Engineer: The target is a bacterial cold-shock protein: MATGTVKFFNDQKGFGFIKPEDGSNDVFVHRSNIETADQTLFDNQRVEFELGEGRKGPEAKNVRPL

The starting antibody Fv, numbered sequentially along each chain, is: VH: EVKLVESGGGLVKPGGSLKLSCAASGFTFSDYNMSWVRQTPEKRLEWVATINYDGSKTYSLDSVKGRFTFFRDNARNTLYLQMSSLRSEDTAMYFCSRKDPGIGLAYWGQGTLVTVSS VL: DVLMTQTPLSLPVGLGDQASISCRSSQSLSAGEGNYRLEWYLQKPGQSPKLLIYKGSNRASGVPDRFSGSGSGTDFTLKISRVEAEDLGVYYCFQTLRRLATFGGGTKLEIK

Folding the sequences together gives this model.
């Protein structure tokens, strides 16, 4: 389990990136992995997530607001 | 014109089942997450579930997990709620609503009444 | 889970008066700088709920400017600057920030 800050989230396209607090590379997030009733994220929002594998490389899974 | 019409409500006994439908028109149904919200006889509003645009993921109240199944048929522009093991506390007017990204529940149907009574 | 507490439960007002309705959440509804996942809905008698305010302070399409939302963190307020007869009904706050979305218990606006 990791933590990070949302770099951006494009609500229309349903994806964004998370900047991990540990300084590692930005991680892709798709709306389908956002565990909120809204299935959206906002710039600068703090989140927890699990680093997983997507079709195009590393992807955030089980993304939840902090 | 965005239009949502719920149906399938009725009177059932505890332990019974009902299937609710929400017919959608006036927008591209498969572009939108959809929600079920219910209103109790005491006029309290309860969010029940949200199902994402392609039906692949559902978030719901813990109290309905295992009893309610949420799905959608994007080819028929219809949202469904299959209820089973109904309890008296499930008595409510059930609304479907379109979730508008970044905004909220901007469009609601008129509701369908479910009464669970002995 | 986020508890949403509305006060008052019932609010009698005279036509033309200002009305103020409070919503307090058990957890912060901040979703990043200046963004709050707090919405206000009005249900008029015999009607479905209608969205009034989103993100704490933004009026939904077609909502008169006499409605305003404010607040931050856990404390939010809906104000009606000059109550009209058509404003009668029950007002609900609603949050969608967490895994389970939750409504407040409602505030019934009554005309004296």
């Amino acid at each position: 389990m990791a933590t990070g800050t949302v770099k951006f989230f494009n609500d229309q396209k349903g994806f964004g990136f998370i900047k991990p607090e540990d300084g590692s590379n930005d991680v892709f997030v798709h709306r389908s992995n956002i565990e909120t009733a809204d299935q959206t994220l906002f710039d600068n929002q703090r989140v927890e997530f699990e680093l997983g594998e997507g079709r195009k490389g590393p992807e955030a899974k089980n993304v939840r607001p902090l | 014109e965005v239009k949502l019409v719920e149906s399938g409500g009725g009177l059932v006994k505890p332990g019974g089942s009902l299937k609710l439908s929400c017919a959608a028109s006036g927008f591209t149904f498969s572009d939108y997450n959809m929600s079920w919200v219910r209103q109790t006889p005491e006029k309290r509003l309860e969010w029940v579930a949200t199902i994402n645009y392609d039906g692949s993921k559902t978030y719901s109240l813990d109290s309905v997990k295992g009893r309610f199944t949420f799905f959608r048929d994007n080819a028929r522009n219809t949202l469904y709620l299959q209820m089973s093991s109904l309890r008296s506390e499930d008595t409510a007017m059930y609304f479907c609503s379109r979730k508008d990204p970044g905004i909220g529940l901007a469009y609601w149907g008129q509701g369908t009444l479910v009464t669970v009574s002995s | 889970d986020v508890l949403m507490t509305q006060t008052p439960l019932s609010l009698p007002v005279g036509l033309g008066d200002q009305a103020s309705i409070s919503c307090r959440s058990s957890q912060s509804l901040s979703a990043g700088e200046g963004n709050y996942r707090l919405e206000w809905y009005l249900q008029k008698p015999g009607q479905s709920p209608k969205l009034l305010i989103y993100k704490g302070s933004n009026r939904a399409s077609g909502v008169p400017d006499r409605f305003s939302g404010s607040g931050s963190g856990t404390d939010f307020t809906l104000k009606i600057s000059r109550v009209e007869a058509e404003d009668l009904g029950v007002y609900y706050c609603f949050q969608t920030l967490r895994r389970l979305a939750t409504f407040g218990g409602g505030t019934k606006l009554e005309i004296k």

Analyst: All structures and binding changes here are a model's predictions, not experimental observations.

Engineer: What does heavy-chain Y59L with light-chain K55W/L97V/A101V do as a first step?

Analyst: Heavy-chain Y59 hydrogen-bonds to the target's I34 backbone and lies against E35 and Q39. Light-chain L97 rests on target P65, while light-chain K55 and A101 graze target F42 and A37, respectively. Predicted binding is weaker, so the start remains the parent sequence. No reliable bound structure emerges, and no single edit can be blamed.

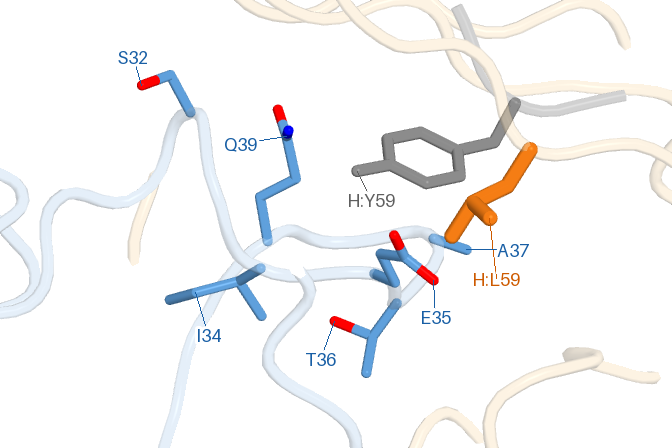
Heavy-chain Y59L near target I34, E35 and Q39, with the old side chain gray, the new one orange and target residues blue. Only one of the repeated predictions is pictured each time, with dashes for its possible hydrogen bonds; the text goes by what most predictions agree on, which may be fewer bonds.

Engineer: What about heavy-chain Y53L/Y59A with light-chain A31S/E33Q?

Analyst: Heavy-chain Y53 meets target R31, and heavy-chain Y59 has the contacts just described. Light-chain A31 rests on target F42, and light-chain E33 brushes target D43 and N44. Predicted binding is about the same, and the parent sequence stays. Both former tyrosine positions lose contact, and heavy-chain K99 loses its salt bridge to target D38. New hydrogen bonds from light-chain R37 to the target's T40 backbone and Q45 may compensate.

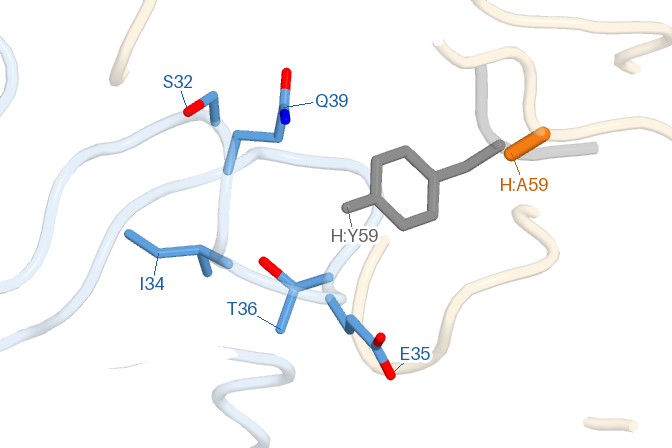
Heavy-chain Y59A beside target I34, E35 and Q39.

Engineer: And light-chain T96Y alone?

Analyst: The threonine sits against target D38 and hydrogen-bonds to it. Tyrosine gives weaker predicted binding. Its placement is uncertain, but the large ring probably cannot fit where the short threonine offers its hydroxyl.

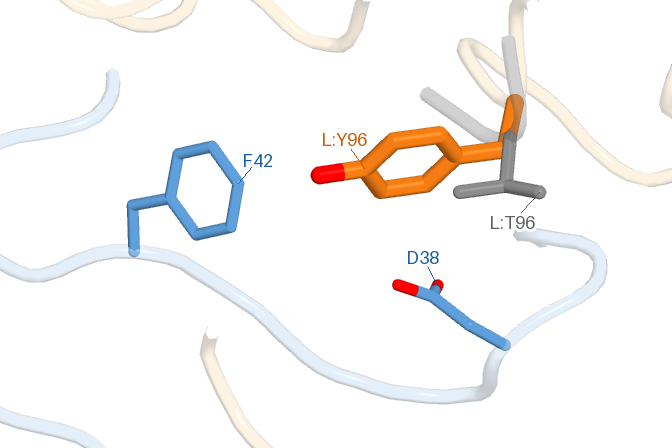
Light-chain T96Y with target D38 and F42.

Engineer: How does heavy-chain N52L/K99R with light-chain R37A/R98S fare?

Analyst: Heavy-chain N52 skims target Q39. Heavy-chain K99 and light-chain R37 form salt bridges with target D38, and light-chain R98 hydrogen-bonds to the target backbone at A37 and P65. Binding is predicted to be weaker, with no dependable arrangement of the complex. Disturbed charge pairing around target D38 is one possible cause.

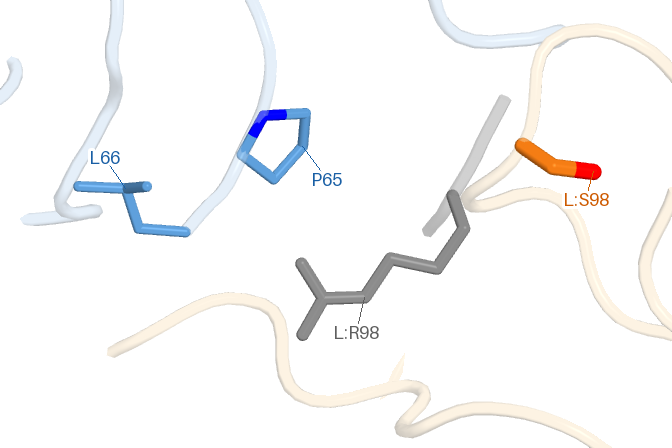
Light-chain R98S near target P65 and L66.

Engineer: What happens with just heavy-chain N52T?

Analyst: The asparagine has only that marginal contact with target Q39. Predicted binding comes out weaker. There is no trustworthy new structure, and so faint a contact does not explain the loss.

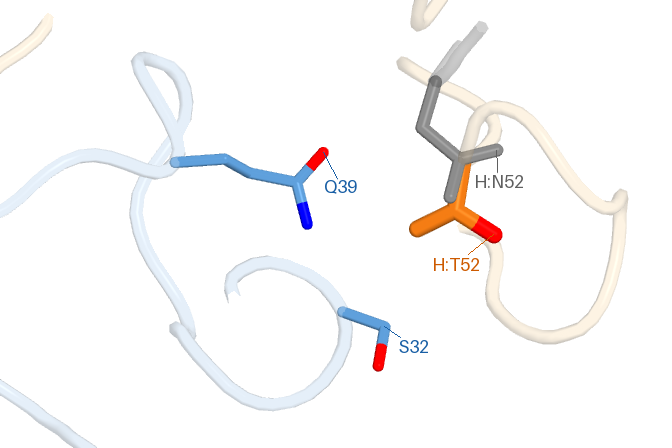
Heavy-chain N52T with target S32 and Q39.

Engineer: What does light-chain A31G do?

Analyst: This CDR-L1 alanine lies against target F42. Predicted binding is stronger, and the edit enters the parent sequence. Glycine only brushes target F42, D43 and Q45, but its neighbours gain hydrogen bonds: the light-chain S30 backbone to target Q45, and light-chain R37 to the target's T40 backbone and Q45. Removing the methyl may let the loop settle more favorably.

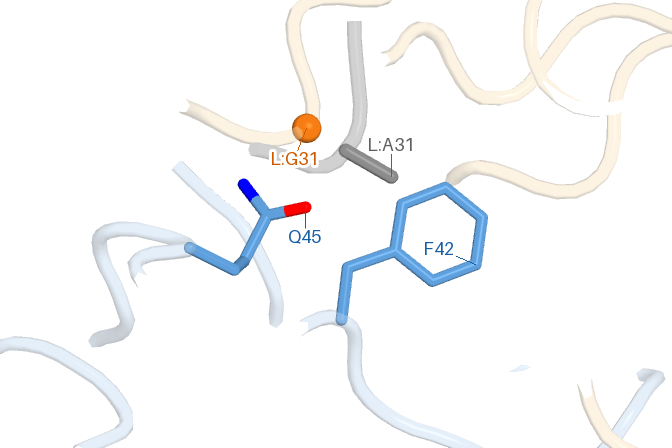
Light-chain A31G beside target F42 and Q45.

Engineer: On that parent sequence, what about light-chain A101M?

Analyst: The alanine, in CDR-L3, just reaches target A37. With methionine, predicted binding is weaker. The new contacts are unresolved, though there may be too little room for a long side chain.

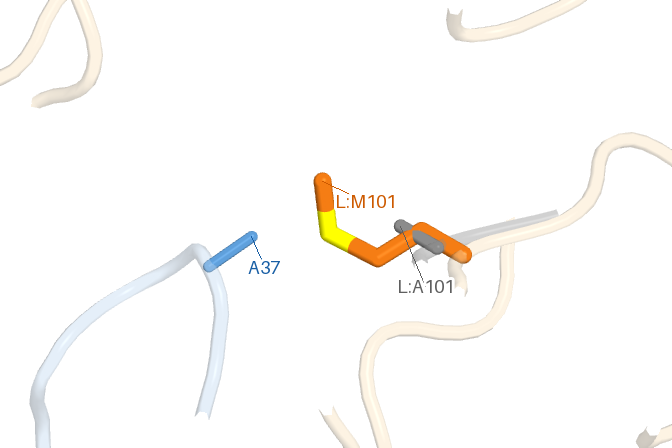
Light-chain A101M next to target A37.

Engineer: And light-chain R37S?

Analyst: This CDR-L1 arginine now pairs with target D38, hydrogen-bonds to the target's T40 backbone and Q45, and leans on its F42 and P65. The step yields weaker predicted binding and no settled structure. Serine is presumably too short to span that patch.

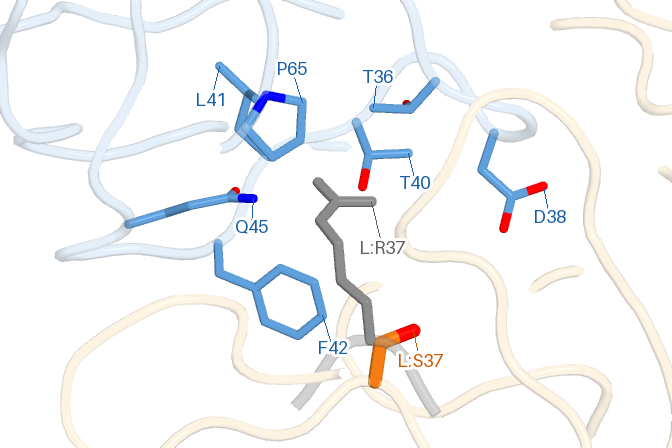
Light-chain R37S among target D38, T40, F42, Q45 and P65.

Engineer: What comes of heavy-chain D31L/Y59V with light-chain G31F/Y36L?

Analyst: Heavy-chain D31 grazes target R31, and heavy-chain Y59 rests on target Q39. Light-chain G31 and Y36 both lightly touch target F42. Predicted binding is weaker, and the complex cannot be placed reliably. Phenylalanine might crowd CDR-L1, but its effect is not isolated.

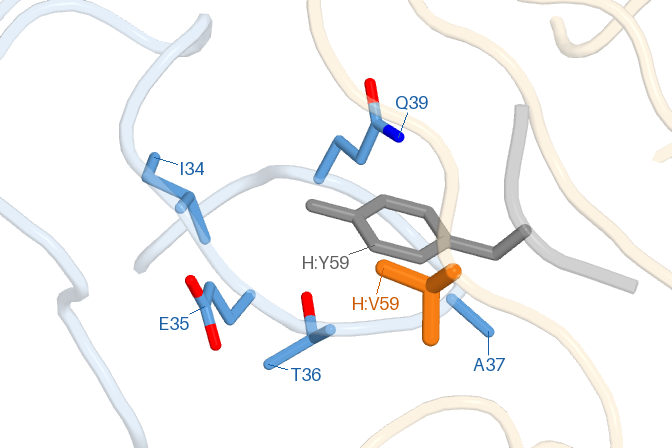
Heavy-chain Y59V near target I34, E35 and Q39.

Engineer: How about light-chain R98F?

Analyst: This CDR-L3 arginine bonds backbone to backbone with target A37 and also hydrogen-bonds to the target's P65 backbone. Predicted binding is much weaker. No clear structure results, but a rigid ring lacking arginine's charge and hydrogen-bond donors probably suits this site poorly.

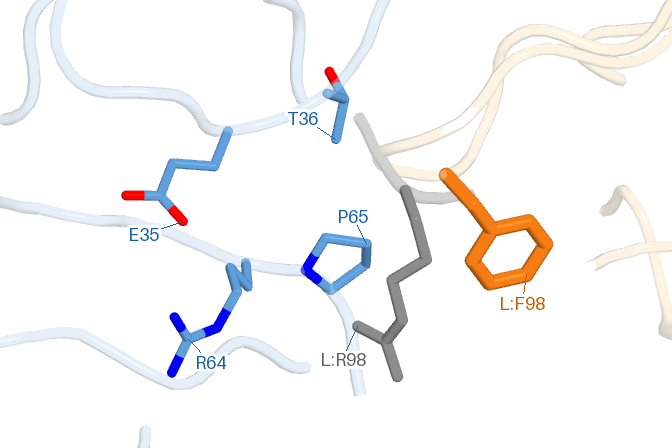
Light-chain R98F with target E35, T36, R64 and P65.

Engineer: And heavy-chain Y53F with light-chain G31V/Y36F/R98N?

Analyst: Heavy-chain Y53 lies against target R31, light-chain G31 and Y36 skim target F42, and light-chain R98 holds the target backbone. Here binding is predicted to be much weaker, with the new contacts undetermined. Losing the arginine is a plausible contributor, given the previous step, though the other edits may share responsibility.

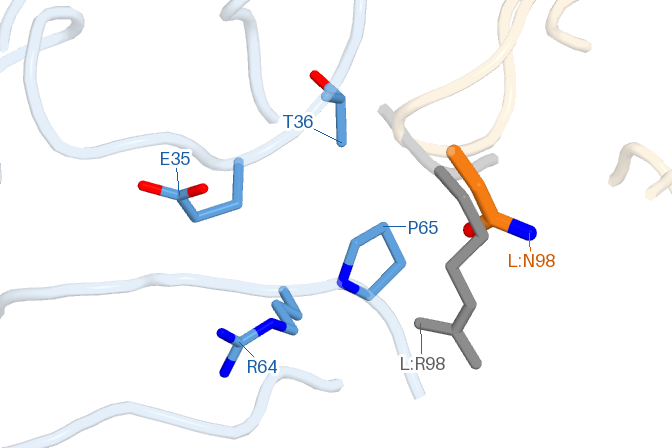
Light-chain R98N near target E35, T36, R64 and P65.

Engineer: What about heavy-chain Y59L with light-chain G32H/R37F/R98L?

Analyst: Heavy-chain Y59 meets target Q39, and light-chain G32 grazes target N44. The light-chain arginines supply polar bonds to target A37, D38, T40, Q45 and P65. The result is weaker predicted binding, without a dependable structure. Neither phenylalanine nor leucine has a side chain able to form hydrogen bonds, which may matter.

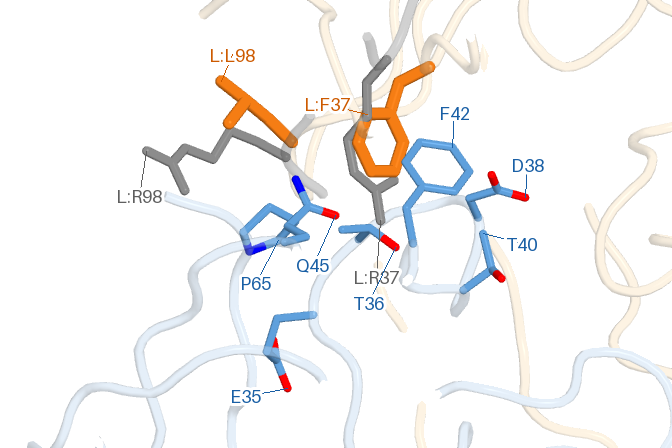
Light-chain R37F/R98L among target D38, T40, F42, Q45 and P65.

Engineer: What does light-chain R37Y do?

Analyst: The arginine has its salt bridge to target D38, along with contacts to target T40, F42, Q45 and P65. Predicted binding is much stronger, and this becomes the parent sequence. Tyrosine gives up the salt bridge but keeps the hydrogen bonds to the target's T40 backbone and Q45, while nestling against target T36, D38, F42, Q45 and P65. A broad ring with a polar tip apparently suits this patch better than a positive charge. Elsewhere, heavy-chain K99 gains a bond to the target's A37 backbone, while heavy-chain W47 and Y59 lose packing contacts.

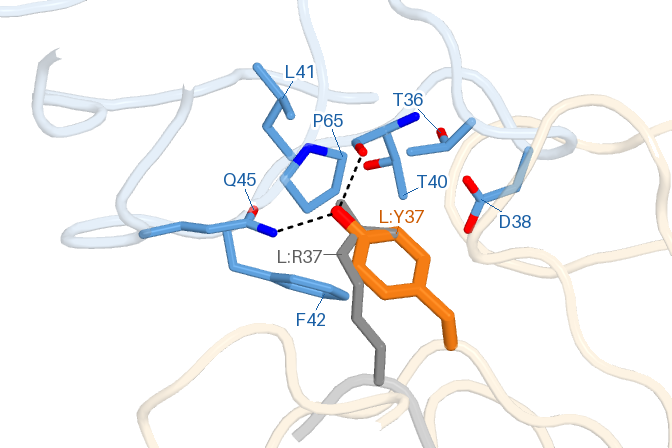
Light-chain R37Y among target T36, D38, T40, F42, Q45 and P65.

Engineer: From there, how does light-chain T96A fare?

Analyst: The threonine touches target A37 and D38, bonding to the former through its backbone and also hydrogen-bonding to the latter. Alanine makes predicted binding weaker. The backbone bond survives, but the hydrogen bond to target D38 disappears, suggesting that a well-placed hydroxyl matters.

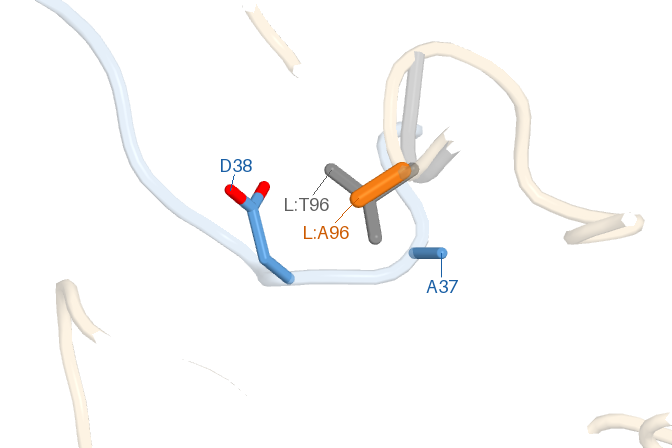
Light-chain T96A beside target A37 and D38.

Engineer: And heavy-chain N52L/K99V with light-chain G31T/L97N?

Analyst: Heavy-chain N52 now hydrogen-bonds to target Q39, and heavy-chain K99 to the target's A37 backbone. Light-chain G31 brushes target F42 and Q45, and light-chain L97 rests on target P65. Predicted binding becomes much weaker. Those hydrogen bonds vanish, and light-chain N97 only skims the proline, although light-chain T31 makes closer contact than glycine. The combined polar and hydrophobic losses probably outweigh that gain.

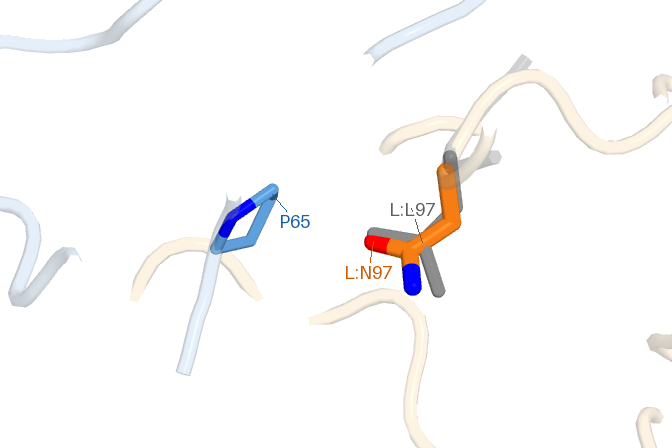
Light-chain L97N next to target P65.

Engineer: What happens with heavy-chain Y53D?

Analyst: This CDR-H2 tyrosine lies against target H30 and R31. Predicted binding is essentially unchanged, so the edit is not kept. Aspartate forms a salt bridge with target R31, but the ring's packing goes, as does a backbone hydrogen bond from heavy-chain D31 to that arginine. The exchange seems to balance out.

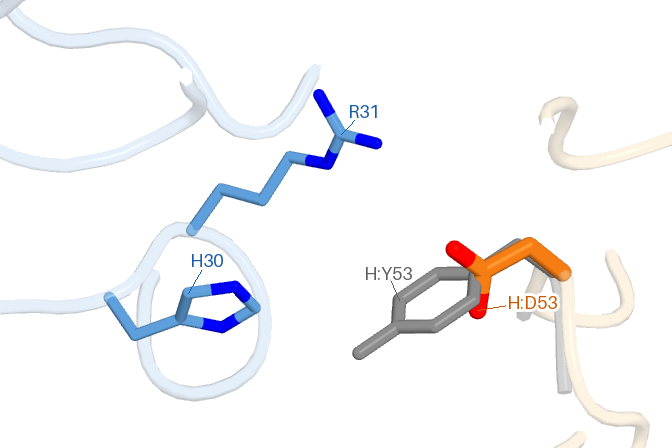
Heavy-chain Y53D with target H30 and R31.

Engineer: What about heavy-chain G104A with light-chain G31A/G32T/R99V?

Analyst: Heavy-chain G104 and light-chain G32 have no consistent target contact. Light-chain G31 grazes target F42 and Q45, and light-chain R99 forms a salt bridge with target E35. Together the edits give stronger predicted binding, and all join the parent sequence.

Heavy-chain A104 now fits against target A37 and D38. The restored light-chain A31 meets target F42 and Q45, light-chain T32 reaches target Q45, and light-chain V99 touches target E35 without the salt bridge. Light-chain E33 loses its hold on target N44. Small packing gains probably add up, though no edit earns individual credit. Glycine's earlier advantage at light-chain 31 may have depended on its neighbours.

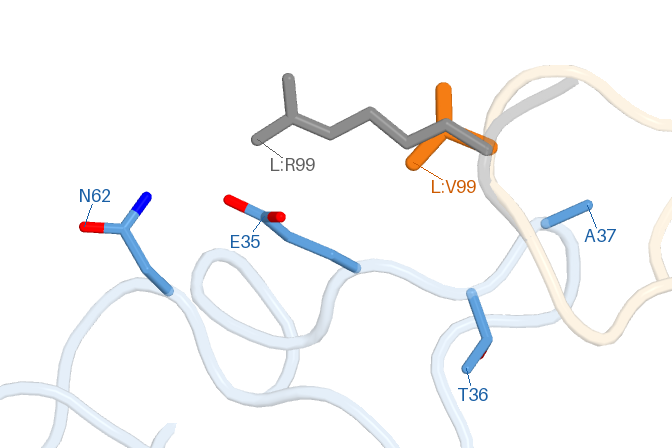
Light-chain R99V near target E35, T36 and A37.

Engineer: How does heavy-chain N33T/K99L/G102R/A104V do?

Analyst: Heavy-chain N33 hydrogen-bonds to target Q39, and heavy-chain K99 now to the target's D38 backbone. Heavy-chain G102 skims target D11, D38 and T40, while heavy-chain A104 sits on target A37 and D38. Predicted binding is weaker, so the parent sequence stands. Threonine and valine preserve their positions' contacts, and arginine gains a salt bridge to target D11. However, leucine loses lysine's hydrogen bond, and light-chain Y37 and T96 lose some packing, which may cost more than the new bridge provides.

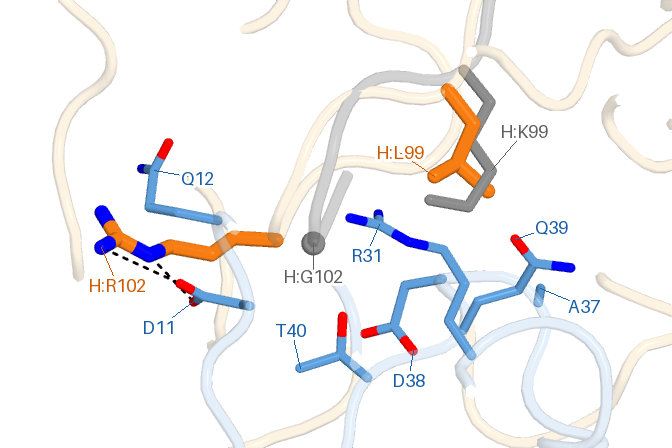
Heavy-chain K99L/G102R near target D11, D38, Q39 and T40.

Engineer: Which design is best overall?

Analyst: It carries heavy-chain G104A and light-chain G32T/R37Y/R99V, and its predicted binding is much stronger than the start's: VH: EVKLVESGGGLVKPGGSLKLSCAASGFTFSDYNMSWVRQTPEKRLEWVATINYDGSKTYSLDSVKGRFTFFRDNARNTLYLQMSSLRSEDTAMYFCSRKDPGIALAYWGQGTLVTVSS VL: DVLMTQTPLSLPVGLGDQASISCRSSQSLSATEGNYYLEWYLQKPGQSPKLLIYKGSNRASGVPDRFSGSGSGTDFTLKISRVEAEDLGVYYCFQTLRVLATFGGGTKLEIK

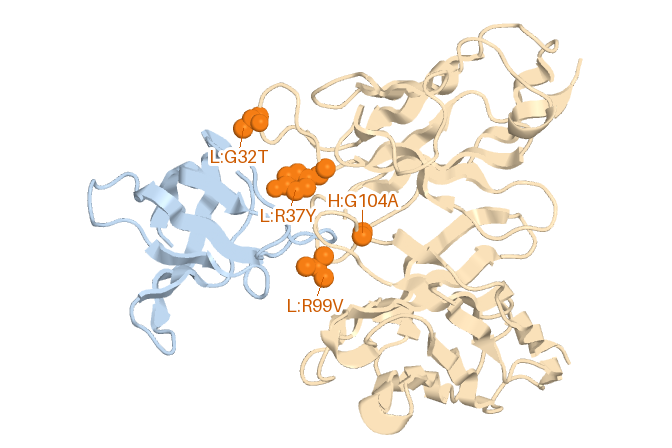
The whole final complex, with the target pale blue, the binder pale orange and side chains that differ from the start as orange spheres.

Engineer: What does this target want from a binder?

Analyst: The predictions favor close packing and well-placed hydrogen bonds along target E35 to Q45 and at target P65. Light-chain 37 does best as tyrosine, covering the patch around target F42 while bonding to target T40 and Q45. In light-chain CDR-L3, the favored residues are T96, a short hydroxyl partner for target D38, and R98, which holds the target backbone.

Evidence from combined edits is less certain, but supports hydrophobic light-chain L97 against target P65, polar heavy-chain N33 and K99 beside target D38 and Q39, and compact residues at heavy-chain 104 and light-chain 31, 32 and 99.

The predictions discourage tyrosine or alanine at light-chain 96, serine at light-chain 37, phenylalanine at light-chain 98, methionine at light-chain 101, and replacing heavy-chain N52. Salt bridges alone are a poor guide: the steps adding them at target R31 or D11 bring no predicted gain, while the best design gives up others and packs more broadly.